Shaping a nanobody against a LuxR-type helix-turn-helix protein

The starting design was a 124-residue nanobody that rested, mainly through its CDR2 loop, on an HTH luxR-type domain-containing protein from unclassified Candidatus Gastranaerophilales.

Target sequence: MLGHEITNVKRENSKSILTGRELEYLSLASIGCENKMIGTILTVSKATVKKTFETVFVKLHARNRAHAVTIAFVHNILSEEIIRNITDKYSEKLQKYFYQD

Starting nanobody: QVQLQESGGGLVQAGGSLRLSCATSTHLDSRYSVAWFRQAPGKEREFVAVLKLIYNITDYANSVKNRFTISRDNAKNTVYLQMNSLKPEDTAVYYCAASKNDNDNYGPSDFDNWGQGTQVTVSS

Predicted starting complex, target first:
């Protein structure tokens, strides 16, 4: 039984629900980065990554990472353009991740 | 280098709505922030709203939250300020500003490109 409806996200018209930093975490998760890799890319501890996602889940009324990504896309909090902007910002580290030996 | 041109100001009754436009001379890349400021007679220029293009994130002054909405139309190189439930206290010259930075400071000194302003007058 779902605890929240997928459309249950609330926000004020005058303020974004997620911070830019929180969007970076969610964007990297949406392209398949796990907590360890997100910590490497964003230069934060694994514990910080976990705590940040807990905050994101509360803000989005999400049960888990997959649910959070879906809610964000449905409400236009996340988009292909935003993901591209963020992956471009971290392109050097992401290239290392995909091509490391 | 970026030129900004505001339009859409005018006279409106309290409770009314008005939409301001800020046309940019060129497409702004994602590292830009575009903001609206306002200045009432005898007062300092104050922050109203900002759109951070990299994240598509908005922020607002407390006095305008839930009444004003900043948005953009990439096809027209235009940023808008939709102003609803207008009050006499909203009477001011409204300025569009832009800066290529990634900080969270919204003071006038944090923006290096400005329009000339458009007058908004809200009658009681």
């Amino acid at each position: 039984m779902l605890g929240h409806e997928i459309t249950n996200v609330k926000r004020e018209n005058s303020k974004s629900i997620l911070t830019g930093r929180e969007l970076e975490y969610l964007s990297l998760a949406s392209i398949g980065c796990e907590n360890k890799m997100i910590g490497t890319i964003l230069t934060v501890s694994k514990a910080t990554v976990k705590k940040t996602f807990e905050t994101v889940f509360v803000k989005l009324h999400a049960r888990n990472r997959a649910h959070a990504v879906t809610i964000a896309f449905v409400h236009n909090i996340l988009s292909e353009e935003i993901i591209r902007n963020i992956t471009d910002k971290y392109s050097e580290k992401l290239q290392k991740y995909f091509y490391q030996d | 280098q970026v030129q900004l041109q505001e339009s859409g100001g005018g006279l409106v009754q309290a409770g009314g709505s008005l939409r301001l436009s800020c046309a940019t001379s060129t497409h702004l890349d994602s590292r830009y922030s575009v903001a609206w400021f306002r200045q009432a007679p005898g007062k300092e220029r104050e922050f109203v709203a900002v759109l951070k293009l990299i994240y598509n994130i908005t922020d607002y002054a407390n006095s305008v939250k839930n009444r004003f909405t900043i948005s953009r139309d990439n096809a027209k190189n235009t940023v808008y300020l939709q102003m609803n439930s207008l009050k006499p206290e909203d009477t001011a010259v409204y300025y569009c500003a832009a800066s290529k930075n990634d900080n969270d400071n919204y003071g006038p000194s944090d923006f290096d490109n400005w329009g000339q302003g458009t007058q908004v007058t809200v009658s009681s």

All structures and binding effects were computed, and none was tested experimentally. Numbering runs sequentially along each chain, without an antibody scheme.

In CDR2, Tyr55 lay against target Gly20, Glu24 and Ile86, Asn56 against target Ile82, and Ile57 against target Ser16, Thr19 and Leu23. The backbones of binder Ile54 and Thr58 hydrogen-bonded to target Asn85 and Ser16, respectively. Outside this loop, binder Ser30 in CDR1 touched target Asn85, while framework Arg72 and CDR3 Asp102 formed salt bridges with target Glu81 and Lys89, respectively.

Trial 1 introduced S30N/T58K, and the predicted consequence for complex formation was a loss. The variant could not be placed reliably, leaving the fate of the contacts with target Asn85 and Ser16 unknown. The new lysine may have been repelled by target Lys15, although either mutation could have been responsible.

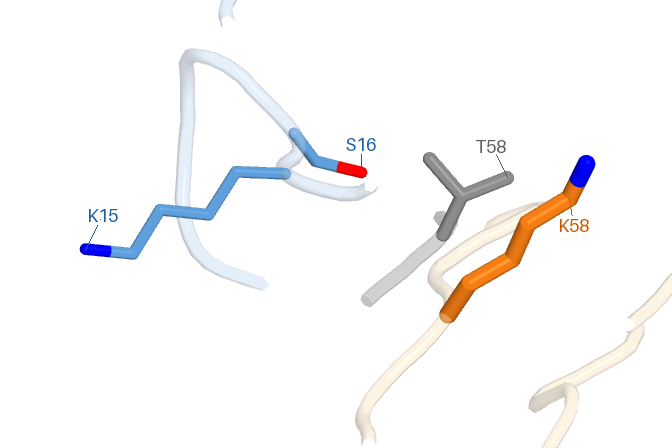
T58K near target Lys15 and Ser16, with the old side chain gray, the new one orange and target residues blue. Dashes in these pictures mark polar contacts in a single prediction; the text goes by what most predictions agree on, which may be fewer bonds.

Trial 2 tested N56T/D102N, which, next to the working design (the best so far), was predicted to bind worse. No dependable pose emerged. Neutral asparagine could not preserve the salt bridge to target Lys89, though altered packing of position 56 against target Ile82 may also have mattered.

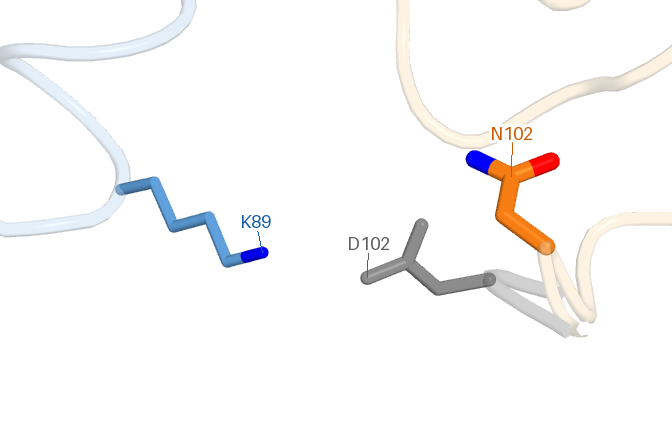
D102N overlaid on the earlier pose, beside target Lys89.

In trial 3, I54S/T58Y was predicted to render the binder less potent at binding than the working design. Both original residues had bonded through their backbones, to target Asn85 and Ser16. Such bonds depend on the shape of the loop, which replacing two beta-branched residues could have disturbed, but the variant's position was too uncertain to tell.

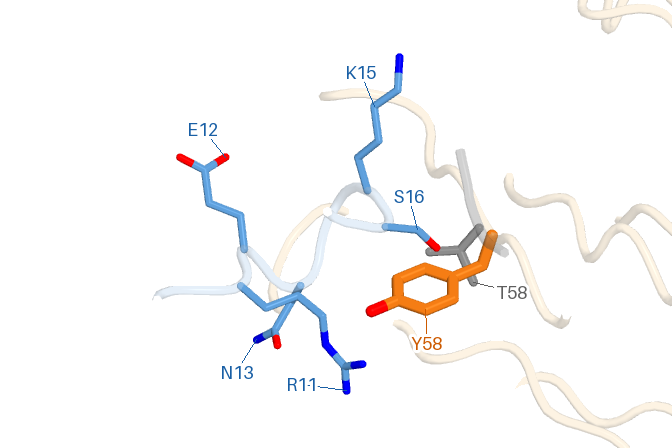
T58Y near target Arg11, Glu12, Asn13, Lys15 and Ser16.

In trial 4, the binder was altered by Y55K, and its modelled grip on the target loosened. Tyrosine had combined packing against target Gly20, Glu24 and Ile86 with hydrogen bonds to target Glu24 and Lys89. Lysine might in principle have paired with the glutamate, yet the variant found no clear docking position. A flexible chain was probably a poor substitute for the broad ring.

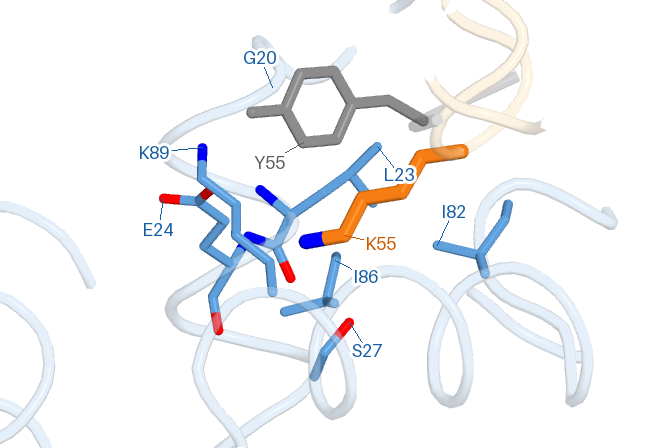
Y55K overlaid on the earlier pose, among target Gly20, Leu23, Glu24, Ile86 and Lys89.

Trial 5 made the change T58S/D102W, and the computed outcome for binding was a decline. Serine could still offer its backbone to target Ser16, whereas tryptophan put a bulky, neutral ring in place of the charge that had paired with target Lys89. Without a trustworthy pose, the contribution of each remained unclear.

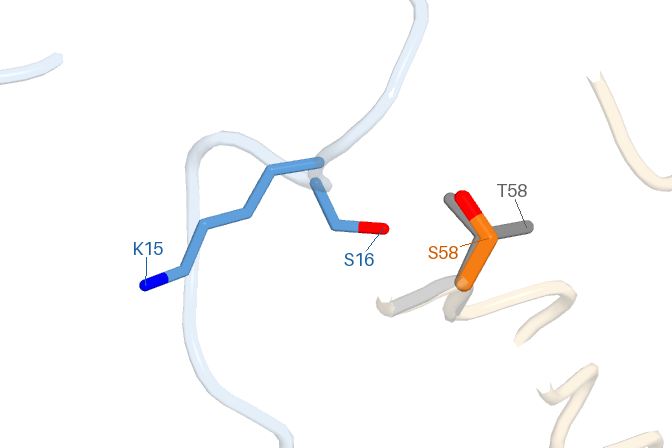
T58S overlaid on the earlier pose, beside target Lys15 and Ser16.

In the D102F variant of trial 6, the predicted bond with the target was weaker than in the working design. Its contacts could not be established, but phenylalanine cannot form a salt bridge with target Lys89. This single mutation, along with the two pairs that had also removed the aspartate, suggested that the starting design benefited from a negative charge here.

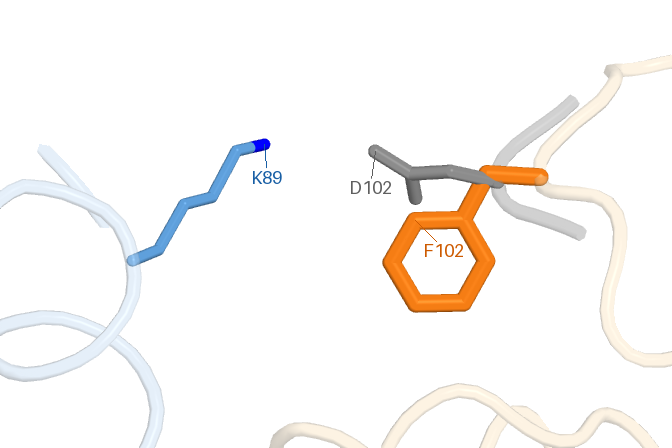
D102F overlaid on the earlier pose, beside target Lys89.

Trial 7 introduced I57K/D59E, and the expected consequence for complex formation was a loss. Binder Ile57 had rested against target Ser16, Thr19 and Leu23, while binder Asp59 had only grazed target Ser14 and Lys15. The variant's placement was unresolved. Bringing a charge up to the nonpolar Leu23 was one plausible cost.

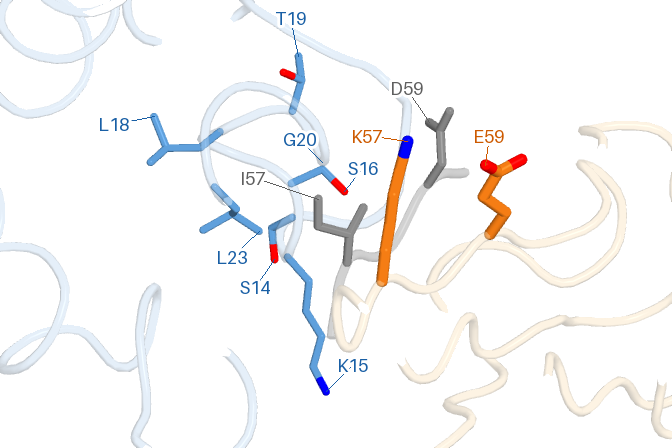
I57K/D59E near target Ser14, Lys15, Ser16, Thr19 and Leu23.

Trial 8 tested S30Y, which, next to the working design, was predicted to bind far better. Serine had touched only target Asn85. Tyrosine lay against both Asn85 and Asp88, and hydrogen-bonded to Asp88 and to the backbone of target Lys89. Binder Ile54 also gained contact with Lys89. The long, rigid side chain apparently reached along this helix in a way that serine could not, and the variant became the working design.

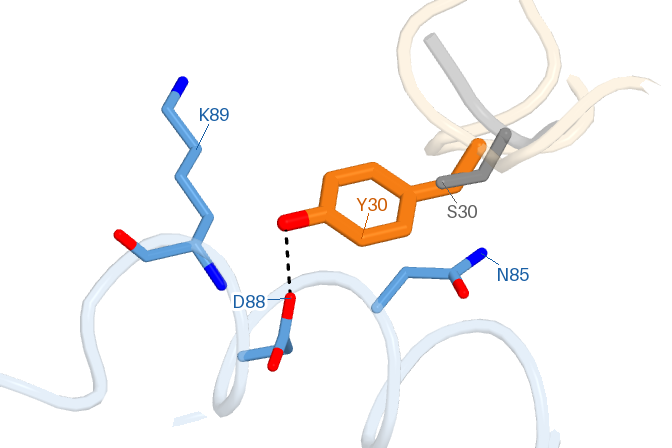
S30Y beside target Asn85, Asp88 and Lys89.

In trial 9, Y30N/Y55I was expected to leave the binder far less potent at binding than the working design. It removed two rings at once, one from target Asn85 and Asp88 and the other from target Gly20, Leu23, Glu24 and Ile86. No convincing arrangement remained. Asparagine offers polarity and isoleucine offers nonpolar surface, but these sites probably suited a residue with both.

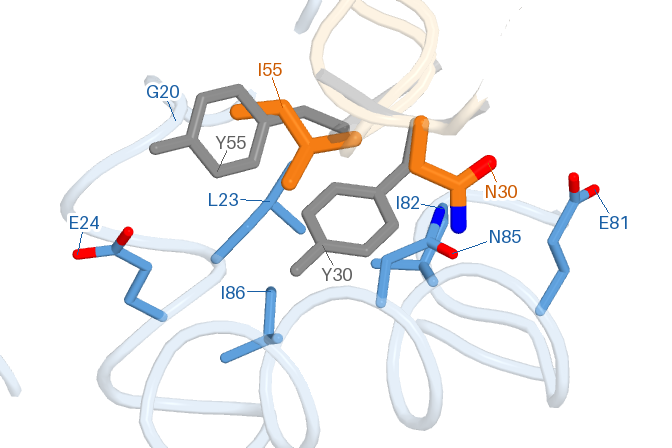
Y30N/Y55I overlaid on the earlier pose, near target Gly20, Leu23, Glu24, Asn85 and Ile86.

In trial 10, the binder was altered by N56L/S99V, and its predicted grip tightened. Where asparagine had touched target Ile82, Leu56 covered both Glu81 and Ile82. The backbone of binder Leu53 gained a hydrogen bond to target Asn85, although binder Tyr30 lost its bond to target Asp88 and binder Thr58 lost one to target Ser16. Position 99 made no lasting contact before or after, so nonpolar packing by leucine was the likelier explanation, though it was not tested alone. Both mutations were carried forward.

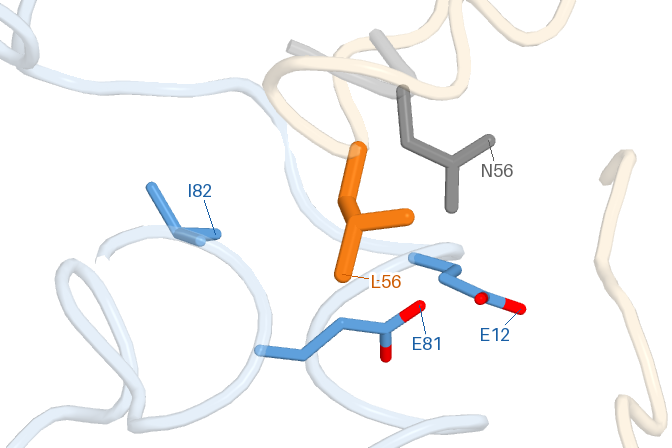
N56L near target Glu12, Glu81 and Ile82.

Trial 11 made the change L53G/Y55V, and the modelled outcome was a steep decline in binding. The variant had no well-defined place on the target. Valine lacks the ring and the hydroxyl with which Tyr55 had engaged target Glu24 and its neighbours, and glycine may have slackened the backbone that bonded to target Asn85.

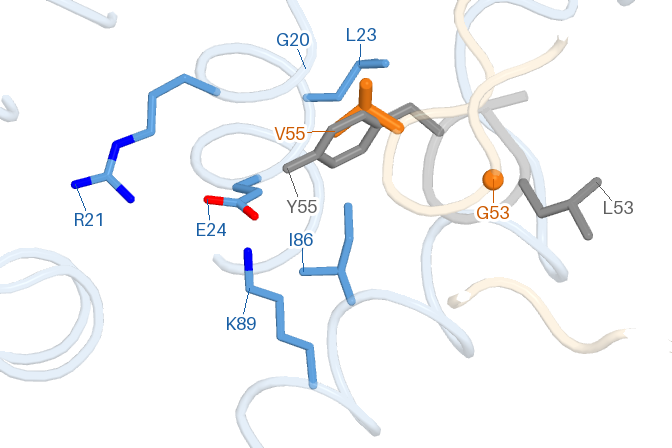
L53G/Y55V overlaid on the earlier pose, near target Gly20, Leu23, Glu24, Ile86 and Lys89.

In the Y30D/L56I variant of trial 12, the computed bond with the target was far weaker than in the working design. Binder Tyr30 had spanned target Asn85, Asp88 and Lys89, but aspartate reached only Asn85 and may have been repelled by Asp88. Ile56 kept leucine's partners, target Glu81 and Ile82, which made the lost ring the likelier main cause. Binder Tyr55 and Asp102 recovered bonds to target Lys89 that had lapsed in the working design, though Asp102 also came near the like-charged target Glu24.

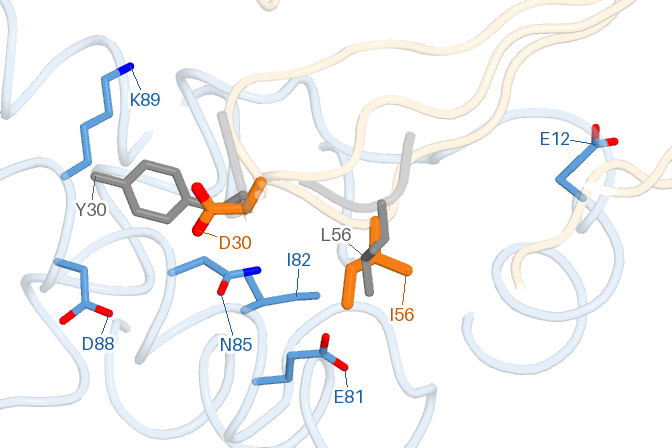
Y30D/L56I near target Glu81, Ile82, Asn85, Asp88 and Lys89.

Trial 13 introduced I54E/I57L, with a large predicted loss for complex formation. Binder Ile54 had bonded through its backbone to target Asn85 and leaned on target Lys89, while binder Ile57 had touched target Ser16 and Leu23. Glutamate could conceivably have paired with the lysine, but no reliable pose showed this. A partly buried charge or a poorer fit at position 57 could each have contributed.

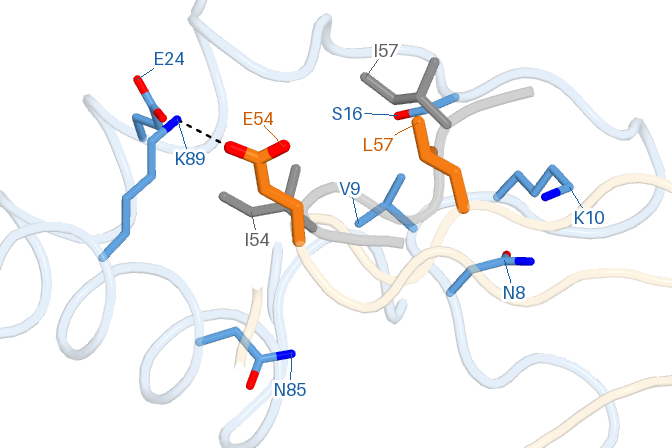
I54E/I57L with target Ser16, Glu24, Asn85 and Lys89.

Trial 14 tested I54V/L56I, which, compared with the working design, was expected to bind worse. Val54 kept the backbone bond to target Asn85 but no longer touched target Lys89, and Ile56 kept target Ile82 but lost Glu81. Both mutations preserved nonpolar character, so side-chain length and branching seemed to matter too.

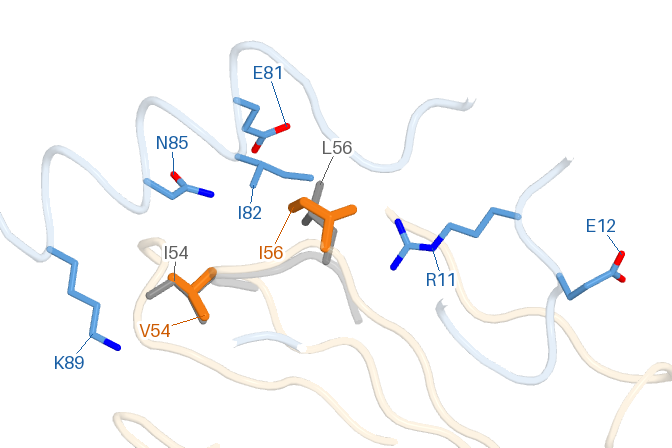
I54V/L56I near target Glu81, Ile82, Asn85 and Lys89.

In trial 15, I57F/T58E was predicted to make the binder more potent at binding than the working design. Isoleucine had touched target Ser16 and Leu23, whereas Phe57 lay across Thr19, Gly20 and Leu23, where the absence of a side chain on glycine plausibly left room for a flat ring. Thr58 had by now only brushed target Ser14, while Glu58 lay against target Lys15 and formed a salt bridge with it. The nanobody shifted, and framework Asn74 gained a hydrogen bond to target Glu81. The credit could not be divided, and both mutations entered the working design.

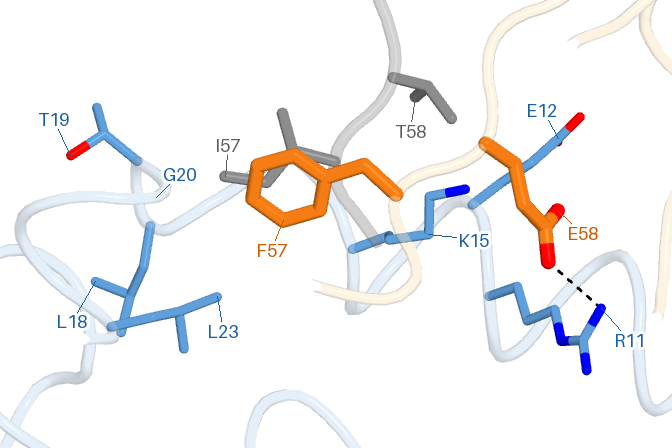
I57F/T58E near target Lys15, Thr19, Gly20 and Leu23.

In trial 16, the binder was altered by F57I/N103D, and its computed grip loosened. Isoleucine returned to target Ser16 and Leu23, giving up Thr19 and Gly20. The pose moved again, and binder Asn74 lost its bond to target Glu81. Position 103 had no persistent contact in either form, so the result suggested that the ring at 57 mattered, although an effect of the added charge could not be excluded.

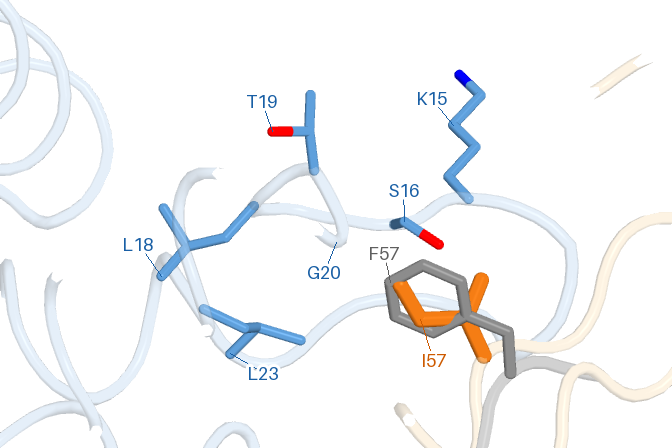
F57I near target Ser16, Thr19, Gly20 and Leu23.

The best design overall came from trial 15 and carried S30Y/N56L/I57F/T58E/S99V. It was predicted to bind far better than the start, with moderate confidence in the modelled interface.

Final nanobody: QVQLQESGGGLVQAGGSLRLSCATSTHLDYRYSVAWFRQAPGKEREFVAVLKLIYLFEDYANSVKNRFTISRDNAKNTVYLQMNSLKPEDTAVYYCAAVKNDNDNYGPSDFDNWGQGTQVTVSS

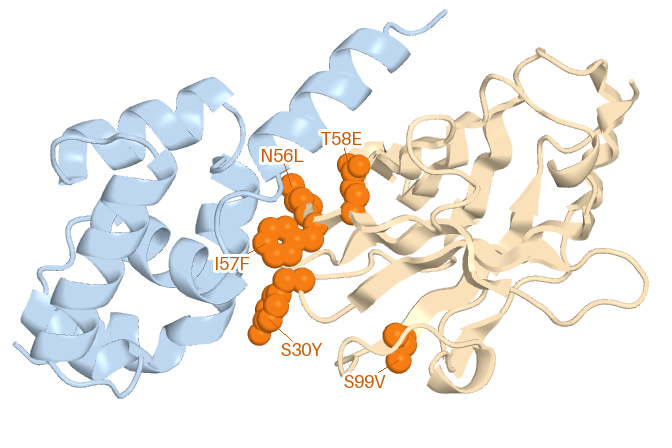
The final complex, with the target pale blue, the binder pale orange and the side chains that differ from the start as orange spheres.

The predictions favored an interface carried by binder positions 53 to 58, supported by a tyrosine at 30 lying along target Asn85, Asp88 and Lys89. Within CDR2, they favored tyrosine at 55 for packing and a hydrogen bond to target Glu24, leucine at 56 against target Glu81 and Ile82, phenylalanine at 57 over target Thr19, Gly20 and Leu23, and glutamate at 58 facing target Lys15. The backbones of binder Leu53 and Ile54 held target Asn85, and framework Arg72 and Asn74 held target Glu81. Aspartate at 102 was preferred in the starting design, although its salt bridge was absent from the final one.

The predictions disfavored variants that gave up the rings at 30, 55 or 57, put lysine at 55, 57 or 58, shortened or charged position 54, or placed a beta-branched residue at 56. Most of these preferences came from paired mutations, so they held more firmly for the combinations than for any one residue.